Nanobody variants against a bacterial FHA domain

The surface this nanobody covered, on an FHA domain-containing protein from Pseudomonadota, was part strand and part loop. The strands presented mostly hydrophobic side chains, and beside them ran a polar, acidic loop carrying a proline.

Target sequence: MAILAQLVDDVVVSKFDLKPGQLTIGRHPDNDVMIDDISVSGHHAVIEVVSSKYLDGALEFFIVDKGSKNGTFINEQSVNERERLVDGDVVRLAWNKFKLIDDGGNQLASTAHVLQ

Starting nanobody sequence: QVQLQESGGGLVQAGGSLRLSCTTSGFTISTSLLSWFRQAPGEEREFVGAIMGPGGRTDYADSVEGRFTISRDNAKNTFYLQMNSLKTEDTAVYYCARREPLSDGLMSSRSDTVWGQGTQVTVSS

Predicted starting complex, target first:
């Protein structure tokens, strides 16, 4: 199971399920994750969730910045267009922080074991 | 306990106007994300517009911007969709919807939306 967890002062305050497909994030109400914060662009970013073709049940995650005004960051590094996300990554949209948690789908660690 | 019920649908000529109402119960309307969606036959349900937060900020789909207006009456637990300059492509079943507020300016996931039963709007040429 995978979630996007909102962080406030390093504490999880909200959780959003990550399922295959897209999770849209922004200030516009039509987003899957709606953030009512003027610093966030209307259609700020998208998390793409892709089923792994190498291990059944495993998920791969990417974040796509949709031309946001105040930026999208992974572990404080700017995302230009599209970047891979892994378990434990901290994603920041403007000033709003989230953490990717993929504990039920830790098959990436299992996949790394198999690929060794 | 959370309930939403649309009313005010009907048949109207192109260029006409219609006002839909969504009567609610079981939650605080002034802090919720309150939305209108529509679904034409054979189509996916489509976002129309929303009103949110204590200040009543509104947002609309591009296809209805300037023609549709959302408002709410917190005392009556009701919010509205005023539809002007109606077109035949506005024909659909209209649904009102609610997403509950979470902490720090977030709303519940779109997948957790609570829906009304729908009301038919038919725009004839």
């Amino acid at each position: 199971m995978a979630i996007l967890a909102q962080l406030v002062d390093d504490v999880v305050v909200s959780k959003f399920d990550l399922k295959p497909g897209q999770l849209t994030i922004g200030r516009h109400p039509d987003n899957d994750v709606m953030i009512d914060d003027i610093s966030v662009s209307g259609h700020h970013a998208v998390i793409e969730v892709v089923s792994s073709k190498y291990l059944d049940g495993a998920l791969e995650f990417f974040i796509v910045d949709k031309g946001s005004k105040n930026g999208t960051f992974i572990n404080e590094q700017s995302v230009n267009e599209r970047e891979r996300l892994v378990d434990g990554d901290v994603v920041r949209l403007a000033w709003n922080k989230f953490k990717l948690i993929d504990d039920g789908g830790n098959q990436l660690a299992s996949t790394a074991h198999v690929l060794q | 306990q959370v309930q939403l019920q649309e009313s005010g649908g009907g048949l109207v000529q192109a260029g006409g106007s219609l006002r839909l109402s969504c009567t609610t119960s079981g939650f605080t309307i002034s802090t919720s994300l309150l939305s209108w969606f529509r679904q034409a036959p054979g189509e996916e349900r489509e976002f129309v517009g929303a009103i949110m937060g204590p200040g009543g900020r509104t947002d609309y789909a591009d296809s209805v911007e300037g023609r549709f207006t959302i408002s709410r009456d917190n005392a009556k637990n009701t919010f509205y969709l005023q539809m002007n300059s109606l077109k035949t492509e506005d024909t659909a079943v209209y649904y009102c919807a609610r997403r509950e507020p979470l902490s720090d300016g977030l709303m519940s996931s779109r997948s957790d939306t609570v829906w009304g039963q729908g009301t038919q709007v038919t725009v004839s040429s």

Residues are numbered sequentially along each chain, without an antibody scheme. All structures and effects on binding were computed rather than measured, with each variant ranked by how its predicted interface compared with that of the best design so far.

The binder with Arg110 to Lys, in CDR3, was predicted to bind the target more avidly than the starting design. The arginine had made a salt bridge with target Asp30 and a main-chain hydrogen bond with target Asp32, against which it also packed. Lysine kept these and traded a hydrogen bond to the Asp30 backbone for packing against that residue. The smaller cation may have fitted the acidic loop more comfortably, and it was carried forward.

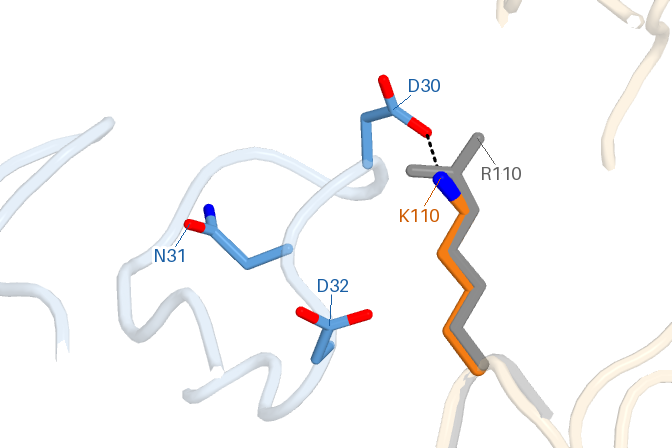
Arg110 to Lys, with the old side chain in gray, the new one in orange, and target Asp30, Asn31 and Asp32 in blue. These views use one predicted model apiece and draw its polar contacts as dashes; the text goes by what most predictions agree on, which may be fewer bonds.

The Arg99 to Leu edit, also in CDR3, severely compromised predicted affinity. Arginine had hydrogen-bonded to the backbone of target Pro29, Asn31 and Asp32, and with leucine the nanobody could not be placed reliably. A leucine side chain has nothing to donate to backbone carbonyls, so the edit probably removed an anchor on the loop. Arg99 stayed.

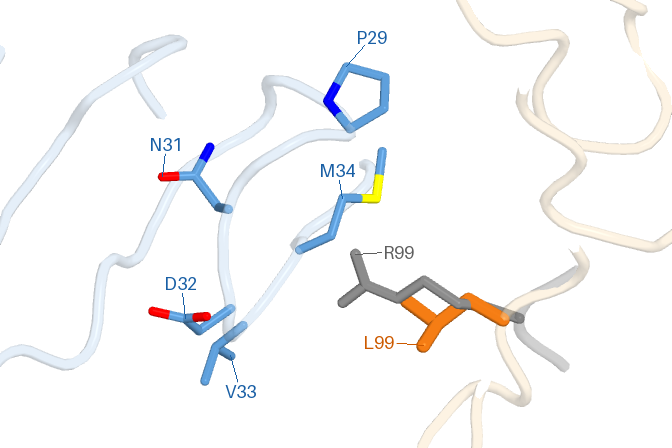
Arg99 to Leu, laid onto the earlier design's pose, near target Pro29, Asn31 and Asp32.

For Leu106 to Tyr, in CDR3, computed binding was higher. Leucine had sat among target Gln6, Phe16, Ile35 and Phe98. Tyrosine kept those neighbours, reached target Val33 and Asn96, and hydrogen-bonded to the latter, although binder Asp104 lost touch with target Val8. Fuller occupation of this largely hydrophobic patch plausibly explained the gain in this pose, and Tyr106 was kept.

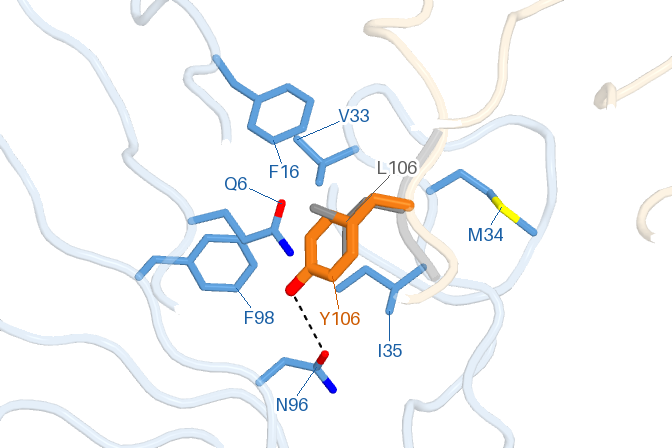
Leu106 to Tyr among target Gln6, Phe16, Val33, Ile35, Asn96 and Phe98.

When it came to Leu33 to Trp in CDR1, together with Arg57 to Lys in CDR2, modelled binding got much worse. Leu33 had rested against target Pro29, while Arg57 had paired with target Asp36 close to the like charge of target Arg27. The variant gave no dependable pose. I suspect the indole was too large for the space beside the proline, but this design alone could not separate the edits. Both were dropped.

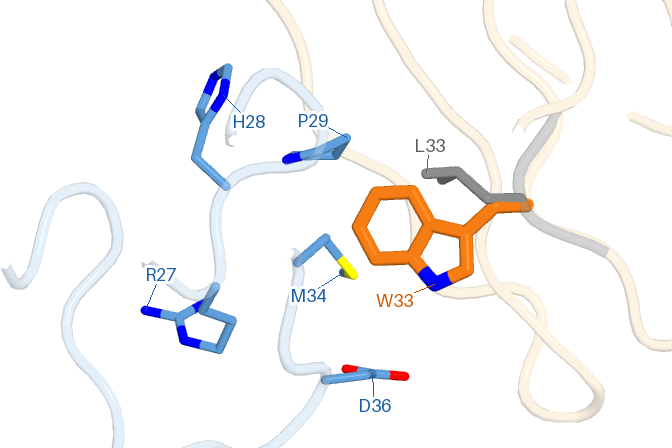
Leu33 to Trp, superposed on the earlier design's pose, with target Arg27, His28, Pro29, Met34 and Asp36.

If I had to sum up the prediction for Asp59 to Trp in CDR2 with Ser108 to Phe in CDR3, it would be far better. Asp59 had touched target Pro29, and tryptophan covered both that and target Met34. Ser108 had only grazed target Asp32, whereas phenylalanine lay against Met34 and made a main-chain hydrogen bond to it. Burying the methionine with aromatic rings seems a likely benefit, though neither edit can be credited alone.

CDR3 also shifted register. Binder Tyr106 now paired its backbone with target Asp36, and binder Met107 occupied the patch around target Phe16, Ile35 and Phe98. Binder Ser103 and Asp104 gained hydrogen bonds to the target's Val13 backbone and Gln6, respectively. Meanwhile binder Met52 left target Pro29, Arg57 was no longer near target Arg27, and Arg99 lost its bond to target Asn31. Both edits joined Lys110 and Tyr106 in the best design so far.

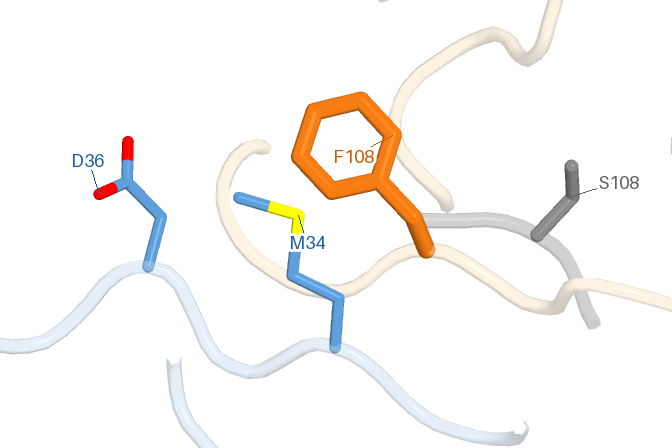
Ser108 to Phe beside target Met34 and Asp36.

All told, the Ala50 to Asn variant, in CDR2, was predicted to bind far more weakly. Alanine had fitted against target Pro29, which asparagine hardly contacted. Binder Leu33 also came off the proline, and binder Trp59 exchanged target Met34 for Arg27. A larger, polar group apparently disturbed the close packing here, and alanine was retained.

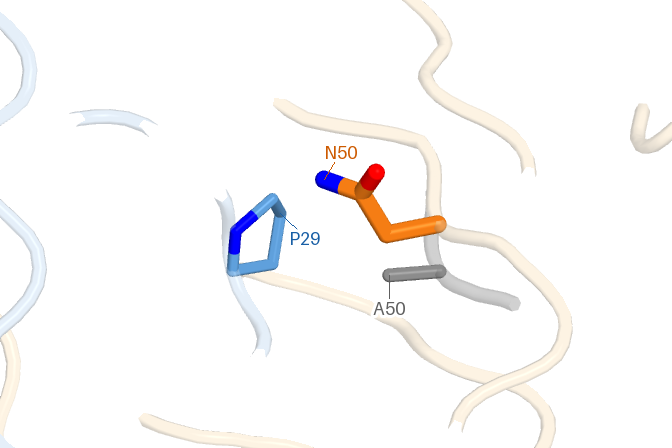
Ala50 to Asn next to target Pro29.

The binder with Leu33 to Val in CDR1 and Ser103 to Tyr in CDR3 was expected to bind much less avidly than the best design so far. Valine touched target Met34 instead of Pro29, and tyrosine leaned on target Val13 without serine's hydrogen bond to its backbone. Either loss could have been responsible, and neither edit was kept.

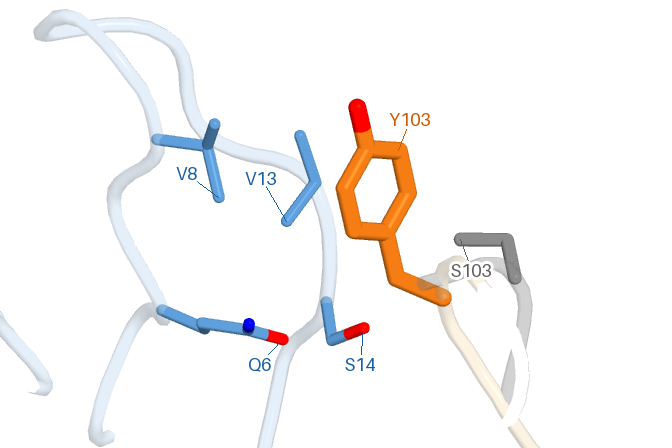
Ser103 to Tyr with target Gln6, Val8, Val13 and Ser14.

The Tyr106 to Gln edit essentially spared predicted affinity. Tyrosine's hydrogen bonds to target Gln6 and Asn96 disappeared, as did its packing against target Ile35 and Asp36. Glutamine preserved the main-chain pairing with Asp36 and added a hydrogen bond to that residue's backbone. With binder Met107 now filling the hydrophobic patch, the side chain at 106 may have mattered less than before. With no gain, Tyr106 remained.

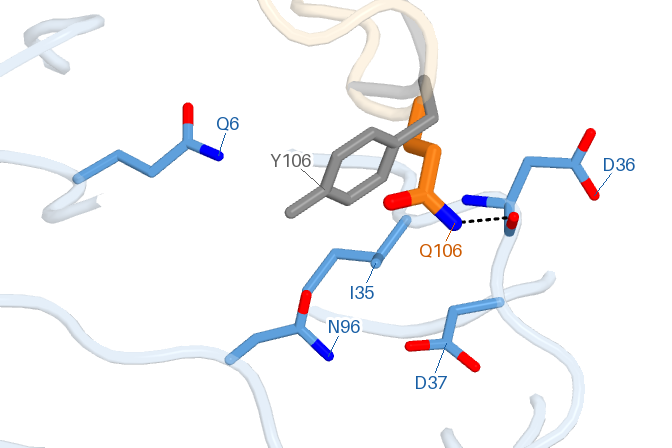
Tyr106 to Gln near target Gln6, Ile35, Asp36, Asp37 and Asn96.

For Tyr106 to Ser, computed binding was about steady. Serine retained only the main-chain hydrogen bond with target Asp36. That so small a residue could replace tyrosine suggested that, in this register, the position worked chiefly through its backbone. The edit was not carried forward.

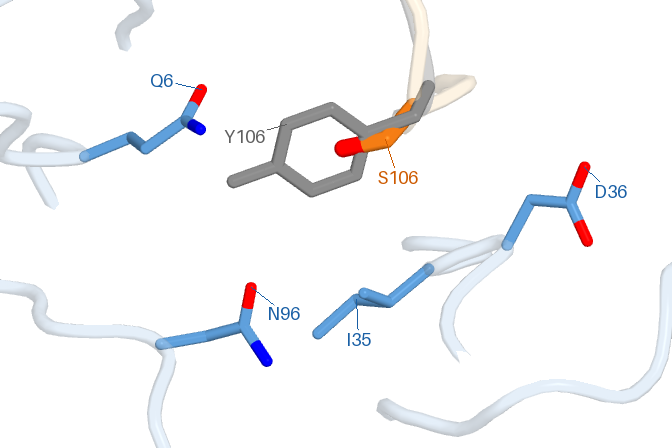
Tyr106 to Ser with target Gln6, Ile35, Asp36 and Asn96.

When it came to Arg57 to Lys alone, modelled binding stayed roughly where it was. The salt bridge to target Asp36 went, and lysine found no lasting partner, so the bridge was probably worth little, as is common when water competes for the charges. This also pointed to Trp33 as the likelier cause of the earlier paired loss, although the background had since changed. Arg57 was left in place.

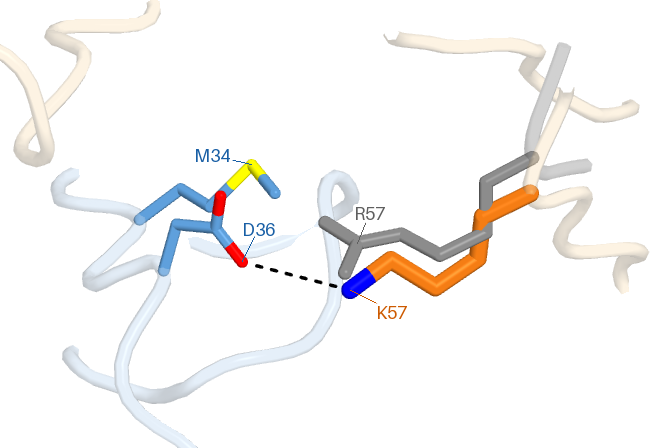
Arg57 to Lys near target Met34 and Asp36.

In a word, the prediction for Phe108 to Trp was worse. Tryptophan kept both the packing and the main-chain hydrogen bond with target Met34, so the local contacts did not explain the drop. Binder Lys110 did lose its salt bridge to target Asp30, perhaps because the larger ring nudged CDR3. Phe108 stayed.

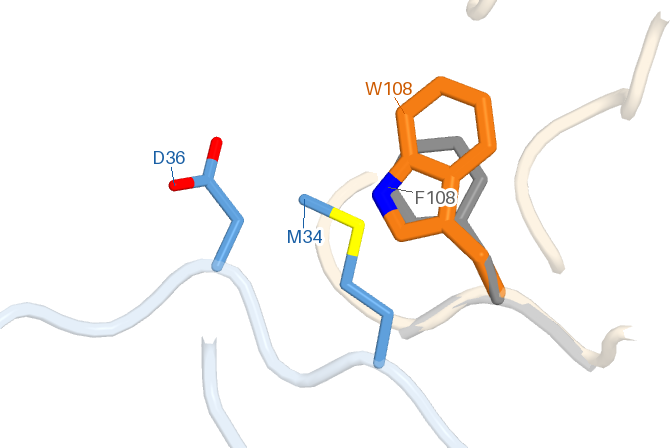
Phe108 to Trp alongside target Met34 and Asp36.

All told, the Arg99 to Glu variant was computed to bind far more weakly. Arginine had still been hydrogen-bonded to the backbone of target Pro29, and with glutamate no trustworthy pose emerged. A carboxylate would be unwelcome near an acidic loop, but neutral leucine had also fared badly, making the loss of arginine itself the simpler explanation. The edit was discarded.

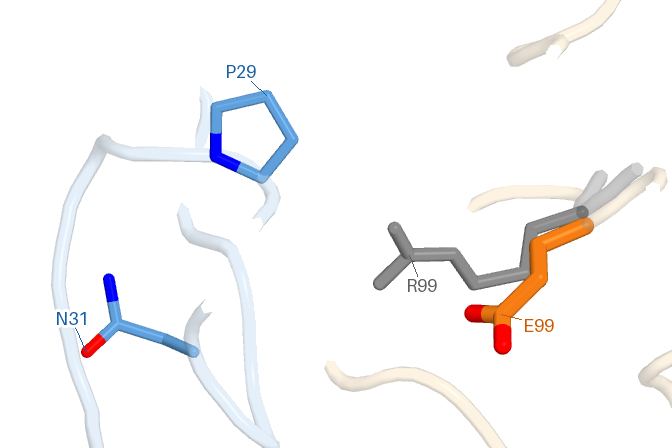
Arg99 to Glu, laid onto the earlier design's pose, with target Pro29 and Asn31.

The binder with Tyr106 to Phe was expected to bind about as avidly as the best design so far. Without the hydroxyl, the bonds to target Gln6 and Asn96 were gone, and only the backbone pairing with target Asp36 persisted. This agreed with the glutamine and serine designs, and tyrosine was again retained.

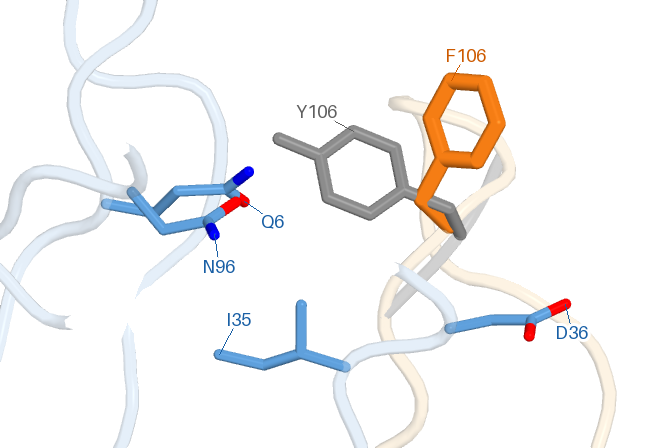
Tyr106 to Phe near target Gln6, Ile35, Asp36 and Asn96.

The Ala50 to Phe edit sharply compromised predicted affinity. The ring touched target Met34 as well as Pro29, but its neighbours rearranged: binder Leu33 moved from Pro29 to Met34, Trp59 moved from Met34 to target Arg27, and Ser109 left target Phe16. Since polar asparagine and hydrophobic phenylalanine caused similar disruption, size was the likely problem. Ala50 stayed.

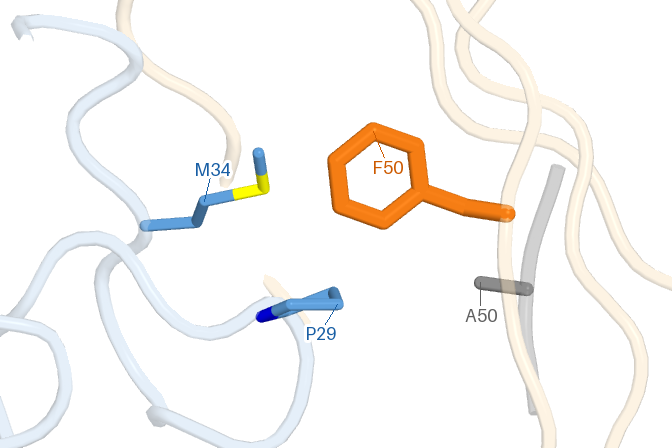
Ala50 to Phe beside target Pro29 and Met34.

For Ser109 to Gly with Lys110 to Ile, both in CDR3, modelled binding was lower. Glycine scarcely reached target Phe16, where serine had packed. Isoleucine held the contacts with target Asp32 but lost those with Asp30, including the salt bridge. The missing charge, a more flexible backbone or both may have been to blame, and neither edit was adopted.

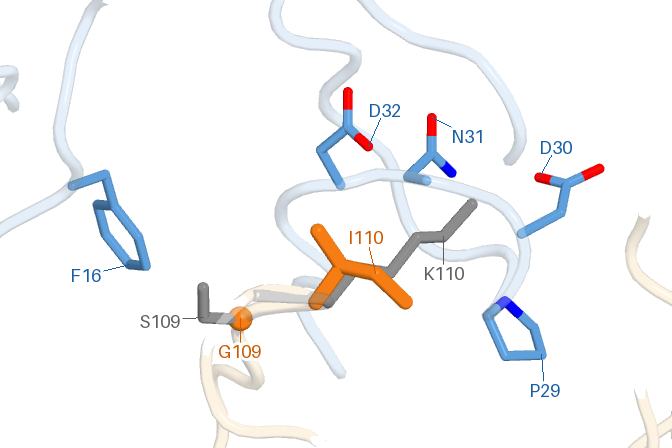
Ser109 to Gly and Lys110 to Ile with target Phe16 and the loop from Pro29 to Asp32.

The best design overall carried Asp59 to Trp, Leu106 to Tyr, Ser108 to Phe and Arg110 to Lys. Its interface was modelled with confidence, and it was predicted to bind far better than the start.

Final nanobody sequence: QVQLQESGGGLVQAGGSLRLSCTTSGFTISTSLLSWFRQAPGEEREFVGAIMGPGGRTWYADSVEGRFTISRDNAKNTFYLQMNSLKTEDTAVYYCARREPLSDGYMFSKSDTVWGQGTQVTVSS

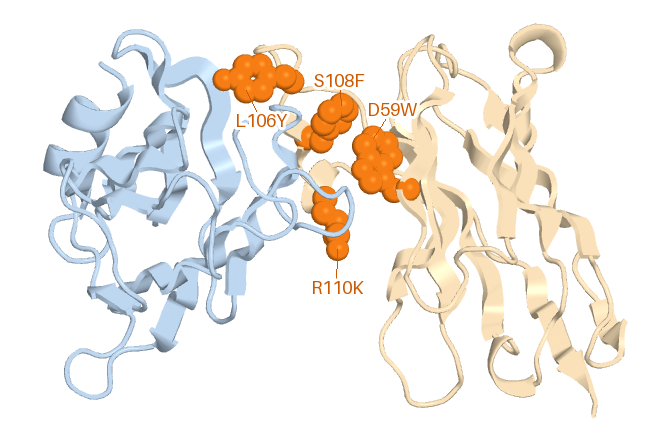
The whole final complex, with the target in pale blue, the binder in pale orange, and side chains that differ from the start as orange spheres.

The predictions favor a close hydrophobic fit around target Pro29 and Met34. On the binder, Leu33, framework Phe47 and a small Ala50 met the proline, Met52 and Phe108 met the methionine, and Trp59 spanned both. For the acidic loop they favor Arg99 to bond its backbone and a cation at 110, lysine ahead of arginine, opposite target Asp30. The preferred pose paired the CDR3 backbone with target Asp32, Met34 and Asp36 and set binder Met107 in the hydrophobic patch. In that arrangement, binder position 106 tolerated varied side chains and 57 accepted lysine. The changes to avoid are added bulk at 50, tryptophan at 108 and replacement of Arg99, and probably, judging only from paired edits, resizing Leu33 or removing the charge at 110.